The surface covered by this nanobody lay across several strands and their neighbouring loops on a PemK-like protein from Parabacteroides. It mixed aromatic and aliphatic side chains with a few charged ones.

The target sequence was: MKVHQRDIIEVNYLFPDGTTKPHMAIVVSNDELQETEDFFYIAMISSKNYNPQYTYPLDNEMLTKPLSKKSYVICQLIGGYTERDVVKICSRIKSPAFQEVIEKIKQTIF

The starting nanobody was: QVQLVESGGGSVQAGGSLRLSCAASGQTSSIGIYGWFRQAPGKEREGVAALMDALDITYYADSVKGRFTVSLDNAKNTVYLQMNSLKPEDTALYYCAAQGPGIIIRMGEKDYDYWGQGTQVTVSA

Backbone model:
């Protein structure tokens, strides 16, 4: 399933036994990466505010569709996925809030 | 450095329950994943459960699914293993282990940097 930057998706999270479970994430990479290299980068989303220093809270006003739970972008947990790993597209973060997510990731990692 | 100390082991009859505790101390903010391992006499040490609190993800080996539950008390830096419907095959030395931050739960011994001394669990028929 093709995705775009700022999409909020479910990806197949891989366990050590080879099974998978859907887990929420936000697409942070630009669309050209997916077209060129057949993968994209995400930041994980959790309903827990595990470490507030590194999380970005998502409010429904920031989203095209509301999420069922209060959710947080976990800005230190970045991963690479392919179109095959996508379960579904749940929502999309609006551009002004997305810029804040990217800035939080930069401050967390760089 | 992180220190892990297990407790709660003992003897129980088949069908019984035990709750293991693992108290973490030291630089506990560096822990991303807690694991429980066990080693039966004459066997290799095997992973039985793991927890990544950041993503609210737990993992269980097939042999313990539905019977064991791993949980974390962040305020006490203590991870628990609730073991129900115990079988003689669950008899082993149980170890608490910890590894640093990461996005993927791993269950190899070499993936874990910190280990407790182990607590014995004996399940009689």
């Amino acid at each position: 399933m093709k995705v775009h930057q700022r999409d909020i998706i479910e990806v197949n999270y891989l366990f050590p036994d080879g099974t998978t479970k859907p887990h929420m994430a936000i697409v942070v990479s630009n669309d050209e990466l997916q077209e060129t290299e057949d993968f994209f980068y995400i930041a994980m989303i959790s309903s827990k505010n595990y470490n507030p220093q590194y999380t970005y809270p998502l409010d429904n006003e920031m989203l095209t569709k509301p999420l069922s739970k209060k959710s947080y972008v976990i800005c230190q947990l970045i991963g690479g996925y392919t179109e095959r790993d996508v379960v579904k597209i749940c929502s999309r973060i609006k551009s002004p809030a997305f810029q804040e997510v990217i800035e939080k990731i930069k401050q967390t990692i760089f | 450095q992180v220190q892990l100390v297990e407790s709660g082991g003992g003897s129980v009859q088949a069908g019984g329950s035990l709750r293991l505790s693992c108290a973490a101390s030291g630089q506990t903010s560096s822990i991303g994943i807690y694991g429980w391992f066990r080693q039966a006499p004459g066997k290799e040490r095997e992973g039985v459960a793991a927890l990544m609190d950041a993503l609210d993800i737990t993992y269980y080996a097939d042999s313990v699914k539905g019977r064991f539950t791993v949980s974390l008390d962040n305020a006490k830096n203590t991870v628990y293993l609730q073991m129900n419907s115990l079988k003689p095959e669950d008899t082993a030395l149980y170890y608490c282990a910890a590894q640093g931050p990461g996005i993927i739960i791993r269950m190899g011994e070499k993936d874990y940097d910190y280990w407790g001394q182990g607590t014995q669990v004996t399940v009689s028929a």

Numbering runs sequentially along each chain, without an antibody scheme. Every structure and outcome here was computed, and none was tested at the bench. Each mutant was built on the best design up to that point, the working design, and compared with it.

## Mutant 1

We begin in the binder's CDR2 loop, with Asp53→Asn and Ala54→Lys. Asp53 had formed a salt bridge with target Lys48, Ala54 a backbone hydrogen bond with target Ser46, and both had rested against target Tyr50. The mutant ranked far worse, with no reliable placement on the target. Removing a negative charge and adding a positive one near Lys48 may have made the site repulsive.

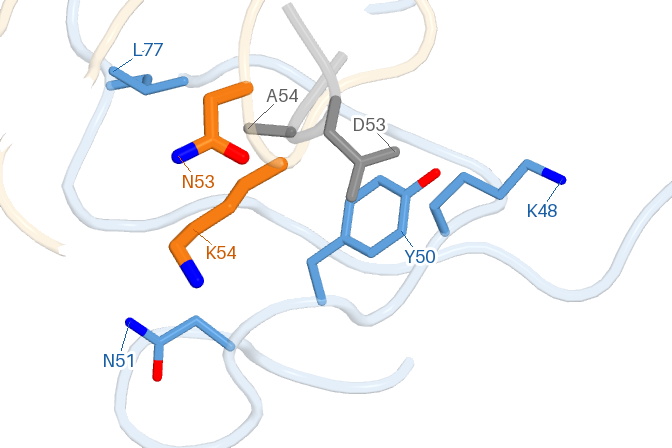
Asp53→Asn and Ala54→Lys near target Lys48 and Tyr50, with old side chains gray, new ones orange and target residues blue. In every panel, a dashed line is a polar contact in that particular model; the text follows the consensus of the predictions, so the two can differ.

## Mutant 2

Asp56→Gly came with Arg106→Met in CDR3. Asp56 had also paired with target Lys48, while Arg106 only grazed target Pro16. The predicted loss was large, and the binding mode became uncertain. Losing the salt bridge seemed the likelier cause, although glycine could also have loosened the loop.

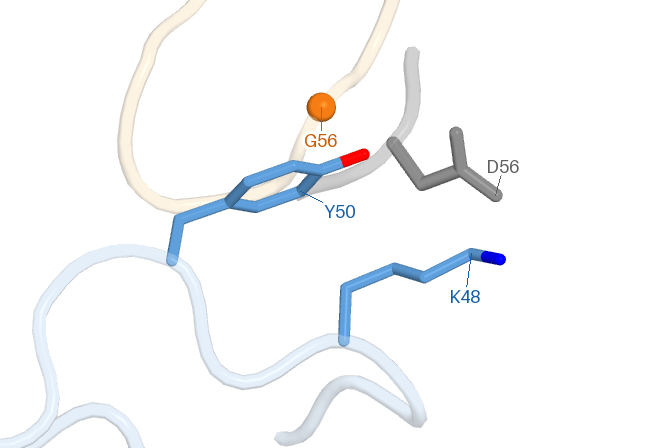
Asp56→Gly beside target Lys48 and Tyr50.

## Mutant 3

Next came Tyr59→Ile and Ile105→Thr. Tyr59 had lain along target Phe15, Pro16 and Asp17; Ile105 had touched Pro16 and hydrogen-bonded through the backbone to target Tyr13. This pair ranked far worse and gave no trustworthy complex. Both swaps plausibly reduced the nonpolar cover over Pro16.

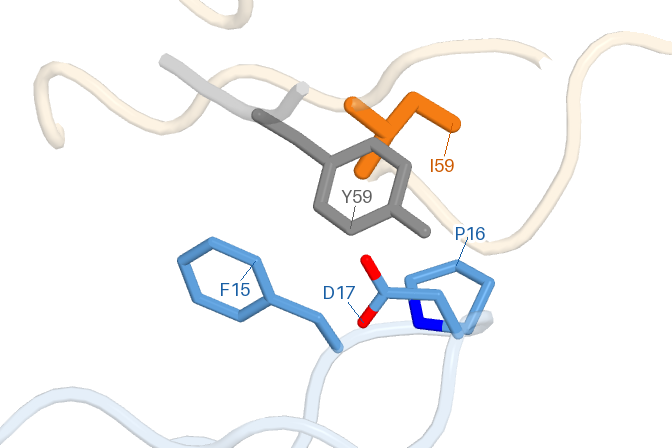
Tyr59→Ile with target Phe15, Pro16 and Asp17.

## Mutant 4

Ala54→Thr was paired with Leu55→Phe. Ala54 had met target Ser46 and Tyr50, while Leu55 had nestled against target His23, Met44 and Leu77, with a backbone hydrogen bond to His23. A large predicted loss followed, leaving the pose unresolved. Two bulkier neighbours may have crowded a close fit.

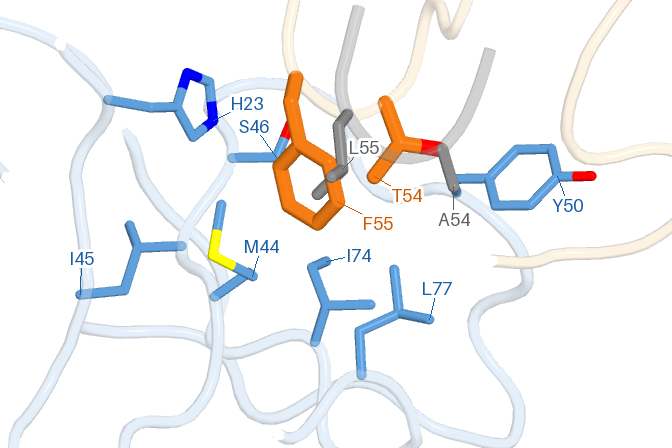
Ala54→Thr and Leu55→Phe among target His23, Met44, Ser46, Tyr50 and Leu77.

## Mutant 5

Leu55→Gly and Ile105→Asp replaced the side chains facing target His23, Met44 and Leu77 at one site and Pro16 at the other. The ranking fell steeply, and no dependable pose emerged. Glycine presumably left a gap, while aspartate brought charge to a nonpolar contact.

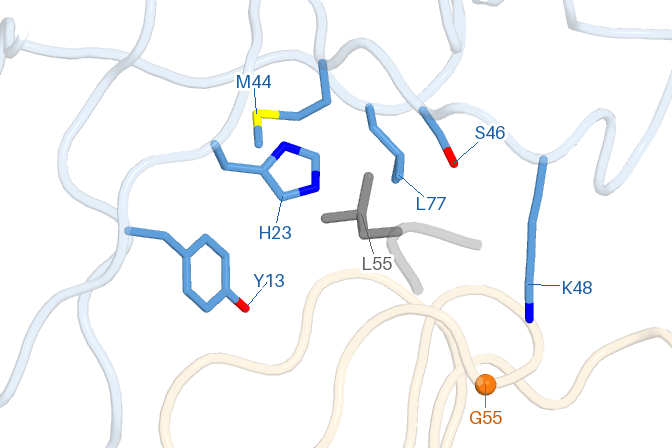
Leu55→Gly, overlaid on the earlier pose, near target His23, Met44 and Leu77.

## Mutant 6

Here the swaps were Tyr59→Arg and Gly102→Pro. Tyr59 had covered target Phe15 through Asp17, and Gly102 had just brushed target Leu77. The mutant ranked far worse and could not be placed with confidence. Any attraction between arginine and Asp17 may have been outweighed by losing the ring, or proline may have distorted CDR3.

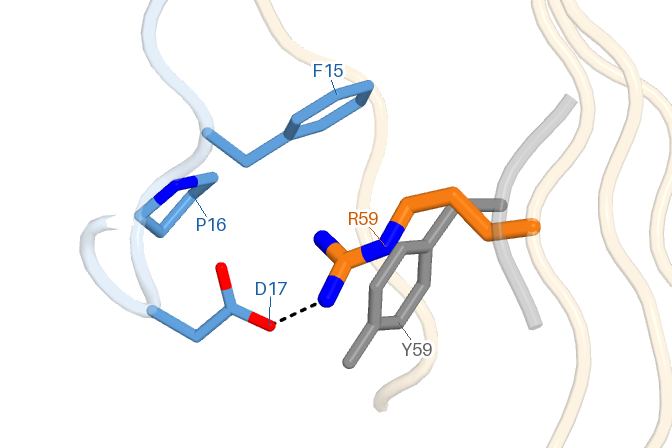
Tyr59→Arg beside target Phe15, Pro16 and Asp17.

## Mutant 7

Gly102→Val and Ile105→Val altered the light contact with target Leu77 and the residue meeting target Tyr13 and Pro16. The ranking was essentially unchanged, so the working design stayed. Val102 still only skimmed Leu77, and Val105 kept the backbone bond to Tyr13 but no longer rested on Pro16. That particular Pro16 contact was apparently dispensable in this pairing.

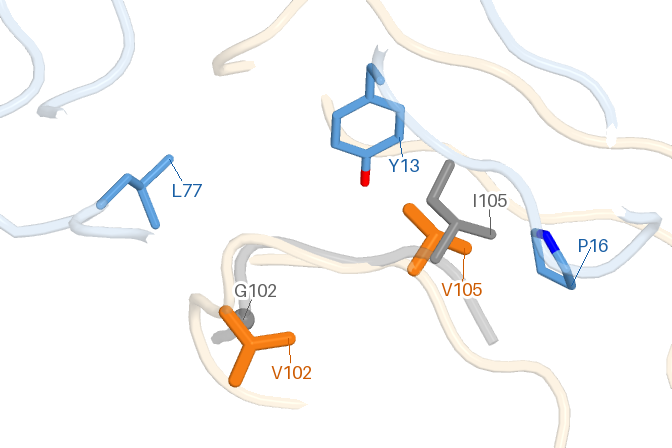
Gly102→Val and Ile105→Val with target Tyr13, Pro16 and Leu77.

## Mutant 8

Leu55→His and Ile105→Phe put rings where aliphatic side chains had met target His23, Met44 and Leu77, and target Pro16. The result was a large predicted loss, without a credible pose. Either flat ring may have fitted poorly, and histidine also added polarity.

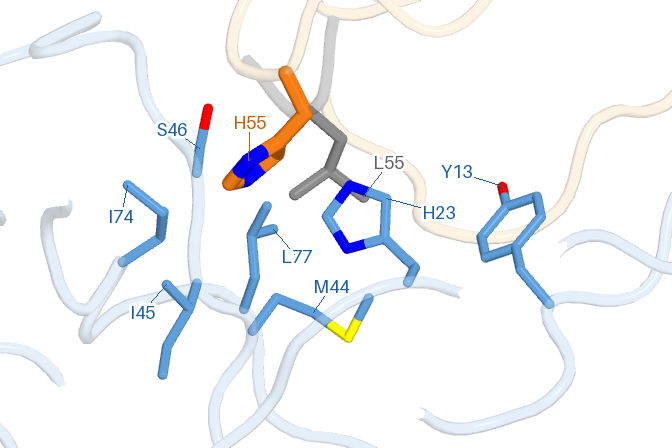
Leu55→His, overlaid on the earlier pose, among target His23, Met44 and Leu77.

## Mutant 9

Ile104→Phe and Ile105→Leu changed adjacent CDR3 residues. Ile104 had scarcely reached target Tyr13, while Ile105 had held the backbone bond to it and touched Pro16. This mutant ranked better and became the working design. Phe104 lay against target Tyr13 and Tyr81, Leu105 preserved its predecessor's contacts, and binder Ile31 gained a backbone hydrogen bond to target Tyr50. The added aromatic packing probably helped, though neither swap was tested alone.

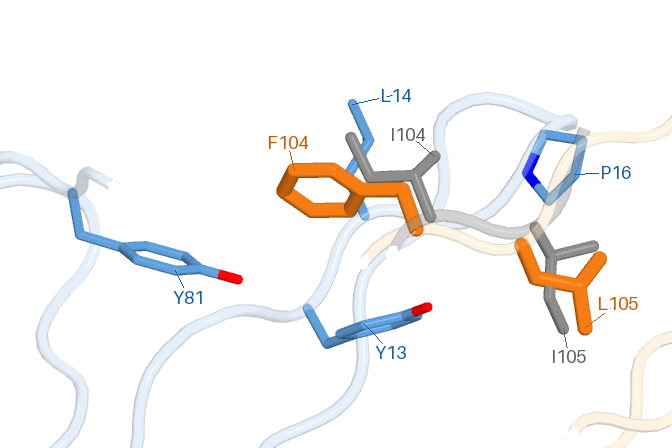
Ile104→Phe and Ile105→Leu beside target Tyr13, Leu14, Pro16 and Tyr81.

## Mutant 10

Gly100→Arg accompanied Ile103→Phe. Gly100 had made no lasting target contact; Ile103 had touched target Met44 and formed a backbone hydrogen bond to Tyr13. They brought a predicted gain, and both were carried forward.

Arg100 found no steady partner. Phe103 kept the hydrogen bond and spread across target Tyr13, Ile42, Met44, Leu77, Ile78, Gly79 and Tyr81. Binder Leu55 now reached Tyr13 too, while Ile57 left His23 and Phe104 left Tyr81. The likeliest explanation was that the ring filled a hydrophobic patch that isoleucine had only partly covered.

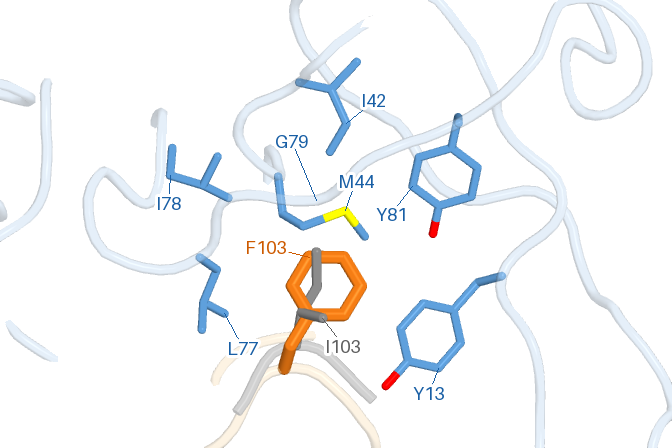
Ile103→Phe among target Tyr13, Ile42, Met44, Leu77 and Tyr81.

## Mutant 11

With Asp53→Glu and Leu105→Ser, the swaps fell on a partner of target Lys48 and Tyr50 and on a partner of Tyr13 and Pro16. The pair ranked far worse, and its pose was uncertain. Glutamate kept the charge but may have been too long, or serine too small and polar.

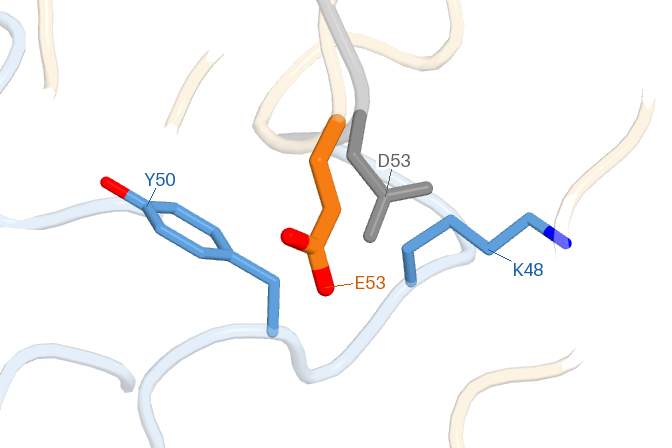
Asp53→Glu near target Lys48 and Tyr50.

## Mutant 12

In CDR1, Gly32→Asp joined Tyr34→Phe. Gly32 had lightly touched target Tyr50, and Tyr34 had lacked a steady target contact. The mutant ranked better and took over as the working design. Asp32 leaned on Tyr50, Phe34 still had no stable contact, and binder Phe104 picked up target Leu14. The extra packing may have contributed, but the contacts did not reveal any role for Phe34.

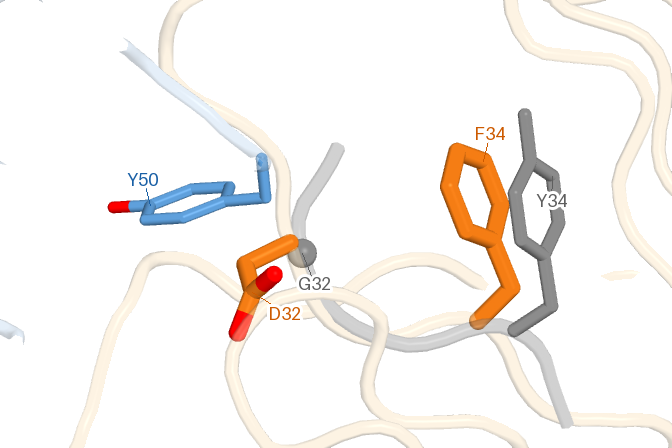
Gly32→Asp and Tyr34→Phe, shown with target Tyr50.

## Mutant 13

Asp32→Glu and Tyr59→Asp changed the residues lying against target Tyr50 and target Phe15 through Asp17. The predicted loss was severe, with no convincing complex. Aspartate at 59 gave up the ring and may also have repelled Asp17.

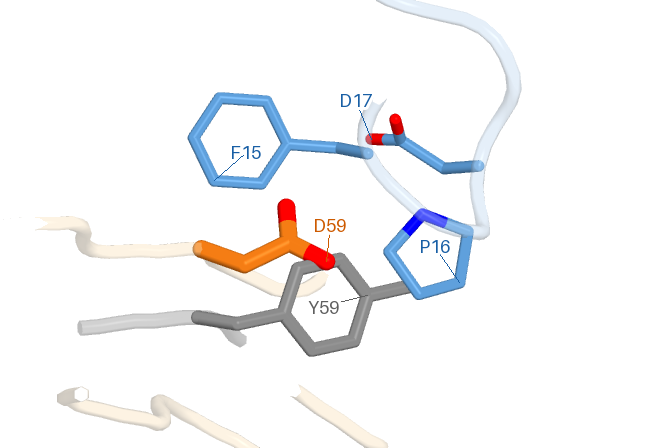
Tyr59→Asp beside target Phe15, Pro16 and Asp17.

## Mutant 14

Thr58→Ser was combined with Phe103→Arg. Thr58 had only skirted target Phe15, whereas Phe103 had occupied the patch around target Met44 and Leu77. This mutant ranked far worse and lacked a reliable pose. Burying a charge among hydrophobic residues was the more plausible cost.

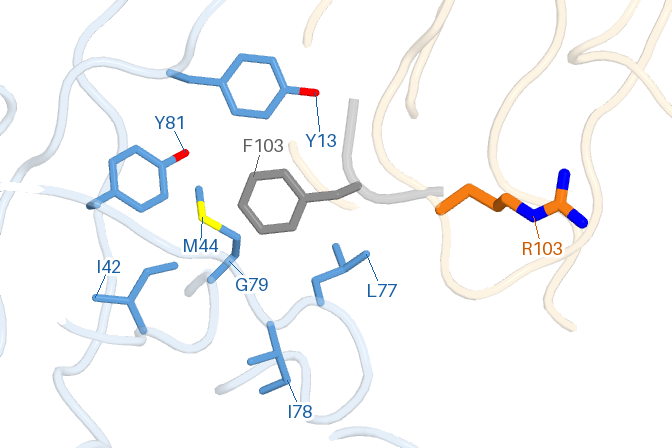
Phe103→Arg among target Tyr13, Ile42, Met44, Leu77 and Tyr81.

## Mutant 15

Thr58→Val and Tyr59→Lys replaced a marginal contact with target Phe15 and the ring covering Phe15 through Asp17. Again the ranking dropped sharply, and the placement was doubtful. Replacements of either charge, or none, had now fared badly at 59, suggesting that the ring mattered, although each came with another swap.

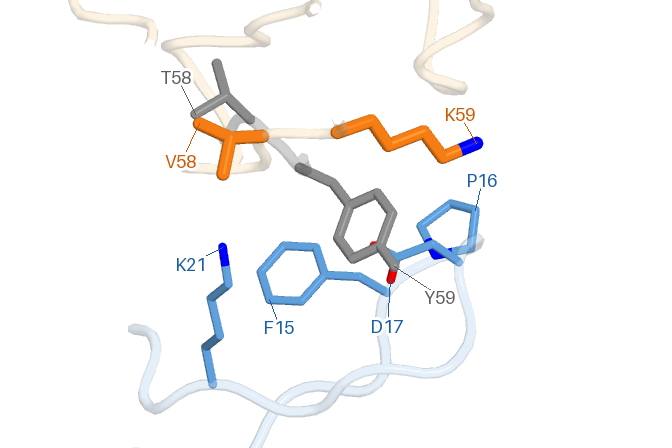
Thr58→Val and Tyr59→Lys near target Phe15, Pro16, Asp17 and Lys21.

## Mutant 16

Leu55→Tyr came with Met107→Tyr. Leu55 had sat among target Tyr13, His23, Met44 and Leu77, and Met107 against target Pro16. A large predicted loss resulted, with no settled binding mode. Together with the phenylalanine, glycine and histidine mutants, this suggested a site shaped for leucine, though Tyr107 could have contributed.

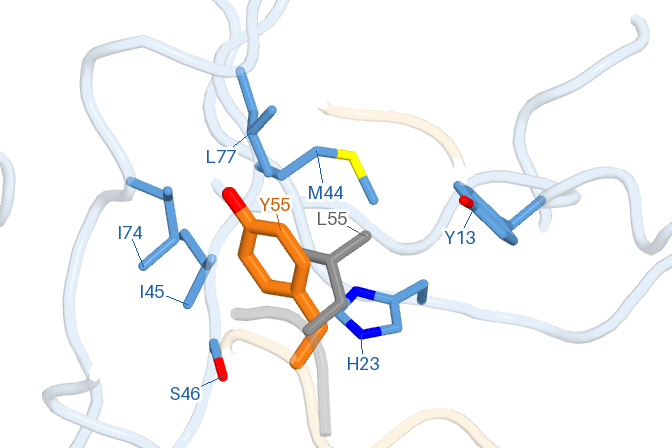
Leu55→Tyr, overlaid on the earlier pose, among target Tyr13, His23, Met44 and Leu77.

## What the target wanted

The best design was mutant 12, carrying Gly32→Asp, Tyr34→Phe, Gly100→Arg, Ile103→Phe, Ile104→Phe and Ile105→Leu. It ranked far better than the start, and its interface was predicted with confidence.

Its sequence was: QVQLVESGGGSVQAGGSLRLSCAASGQTSSIDIFGWFRQAPGKEREGVAALMDALDITYYADSVKGRFTVSLDNAKNTVYLQMNSLKPEDTALYYCAAQRPGFFLRMGEKDYDYWGQGTQVTVSA

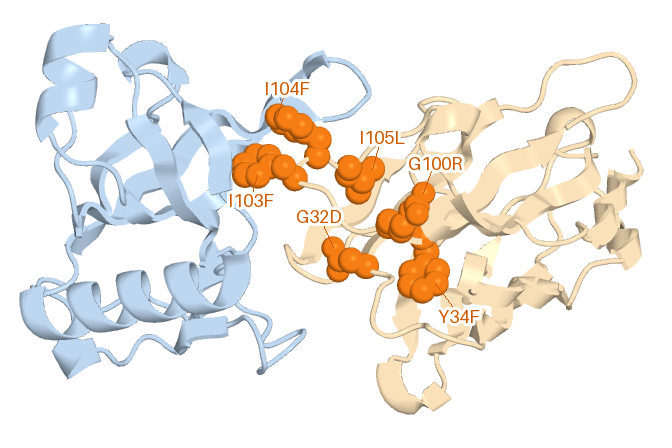
The final complex, with the target pale blue, the binder pale orange and side chains changed from the start as orange spheres.

Because swaps always came in pairs, each preference remained an inference. In CDR3, the predictions favored phenylalanine at 103 over the target's Met44 patch, another at 104 against Tyr13 and Leu14, and an aliphatic residue at 105. Backbone hydrogen bonds from 103 and 105 held Tyr13, while binder Ile57 and Met107 added nonpolar cover over Phe15 and Pro16, respectively.

In CDR2, they favored a small alanine at 54, leucine at 55, tyrosine at 59 along the target's Pro16 loop, and aspartates at 53 and 56 facing target Lys48. In CDR1, aspartate at 32 suited target Tyr50.

The predictions argued against removing the negative charges near Lys48, enlarging 54, putting a ring or glycine at 55, losing the ring at 59, charging 103, or making 105 polar or aromatic.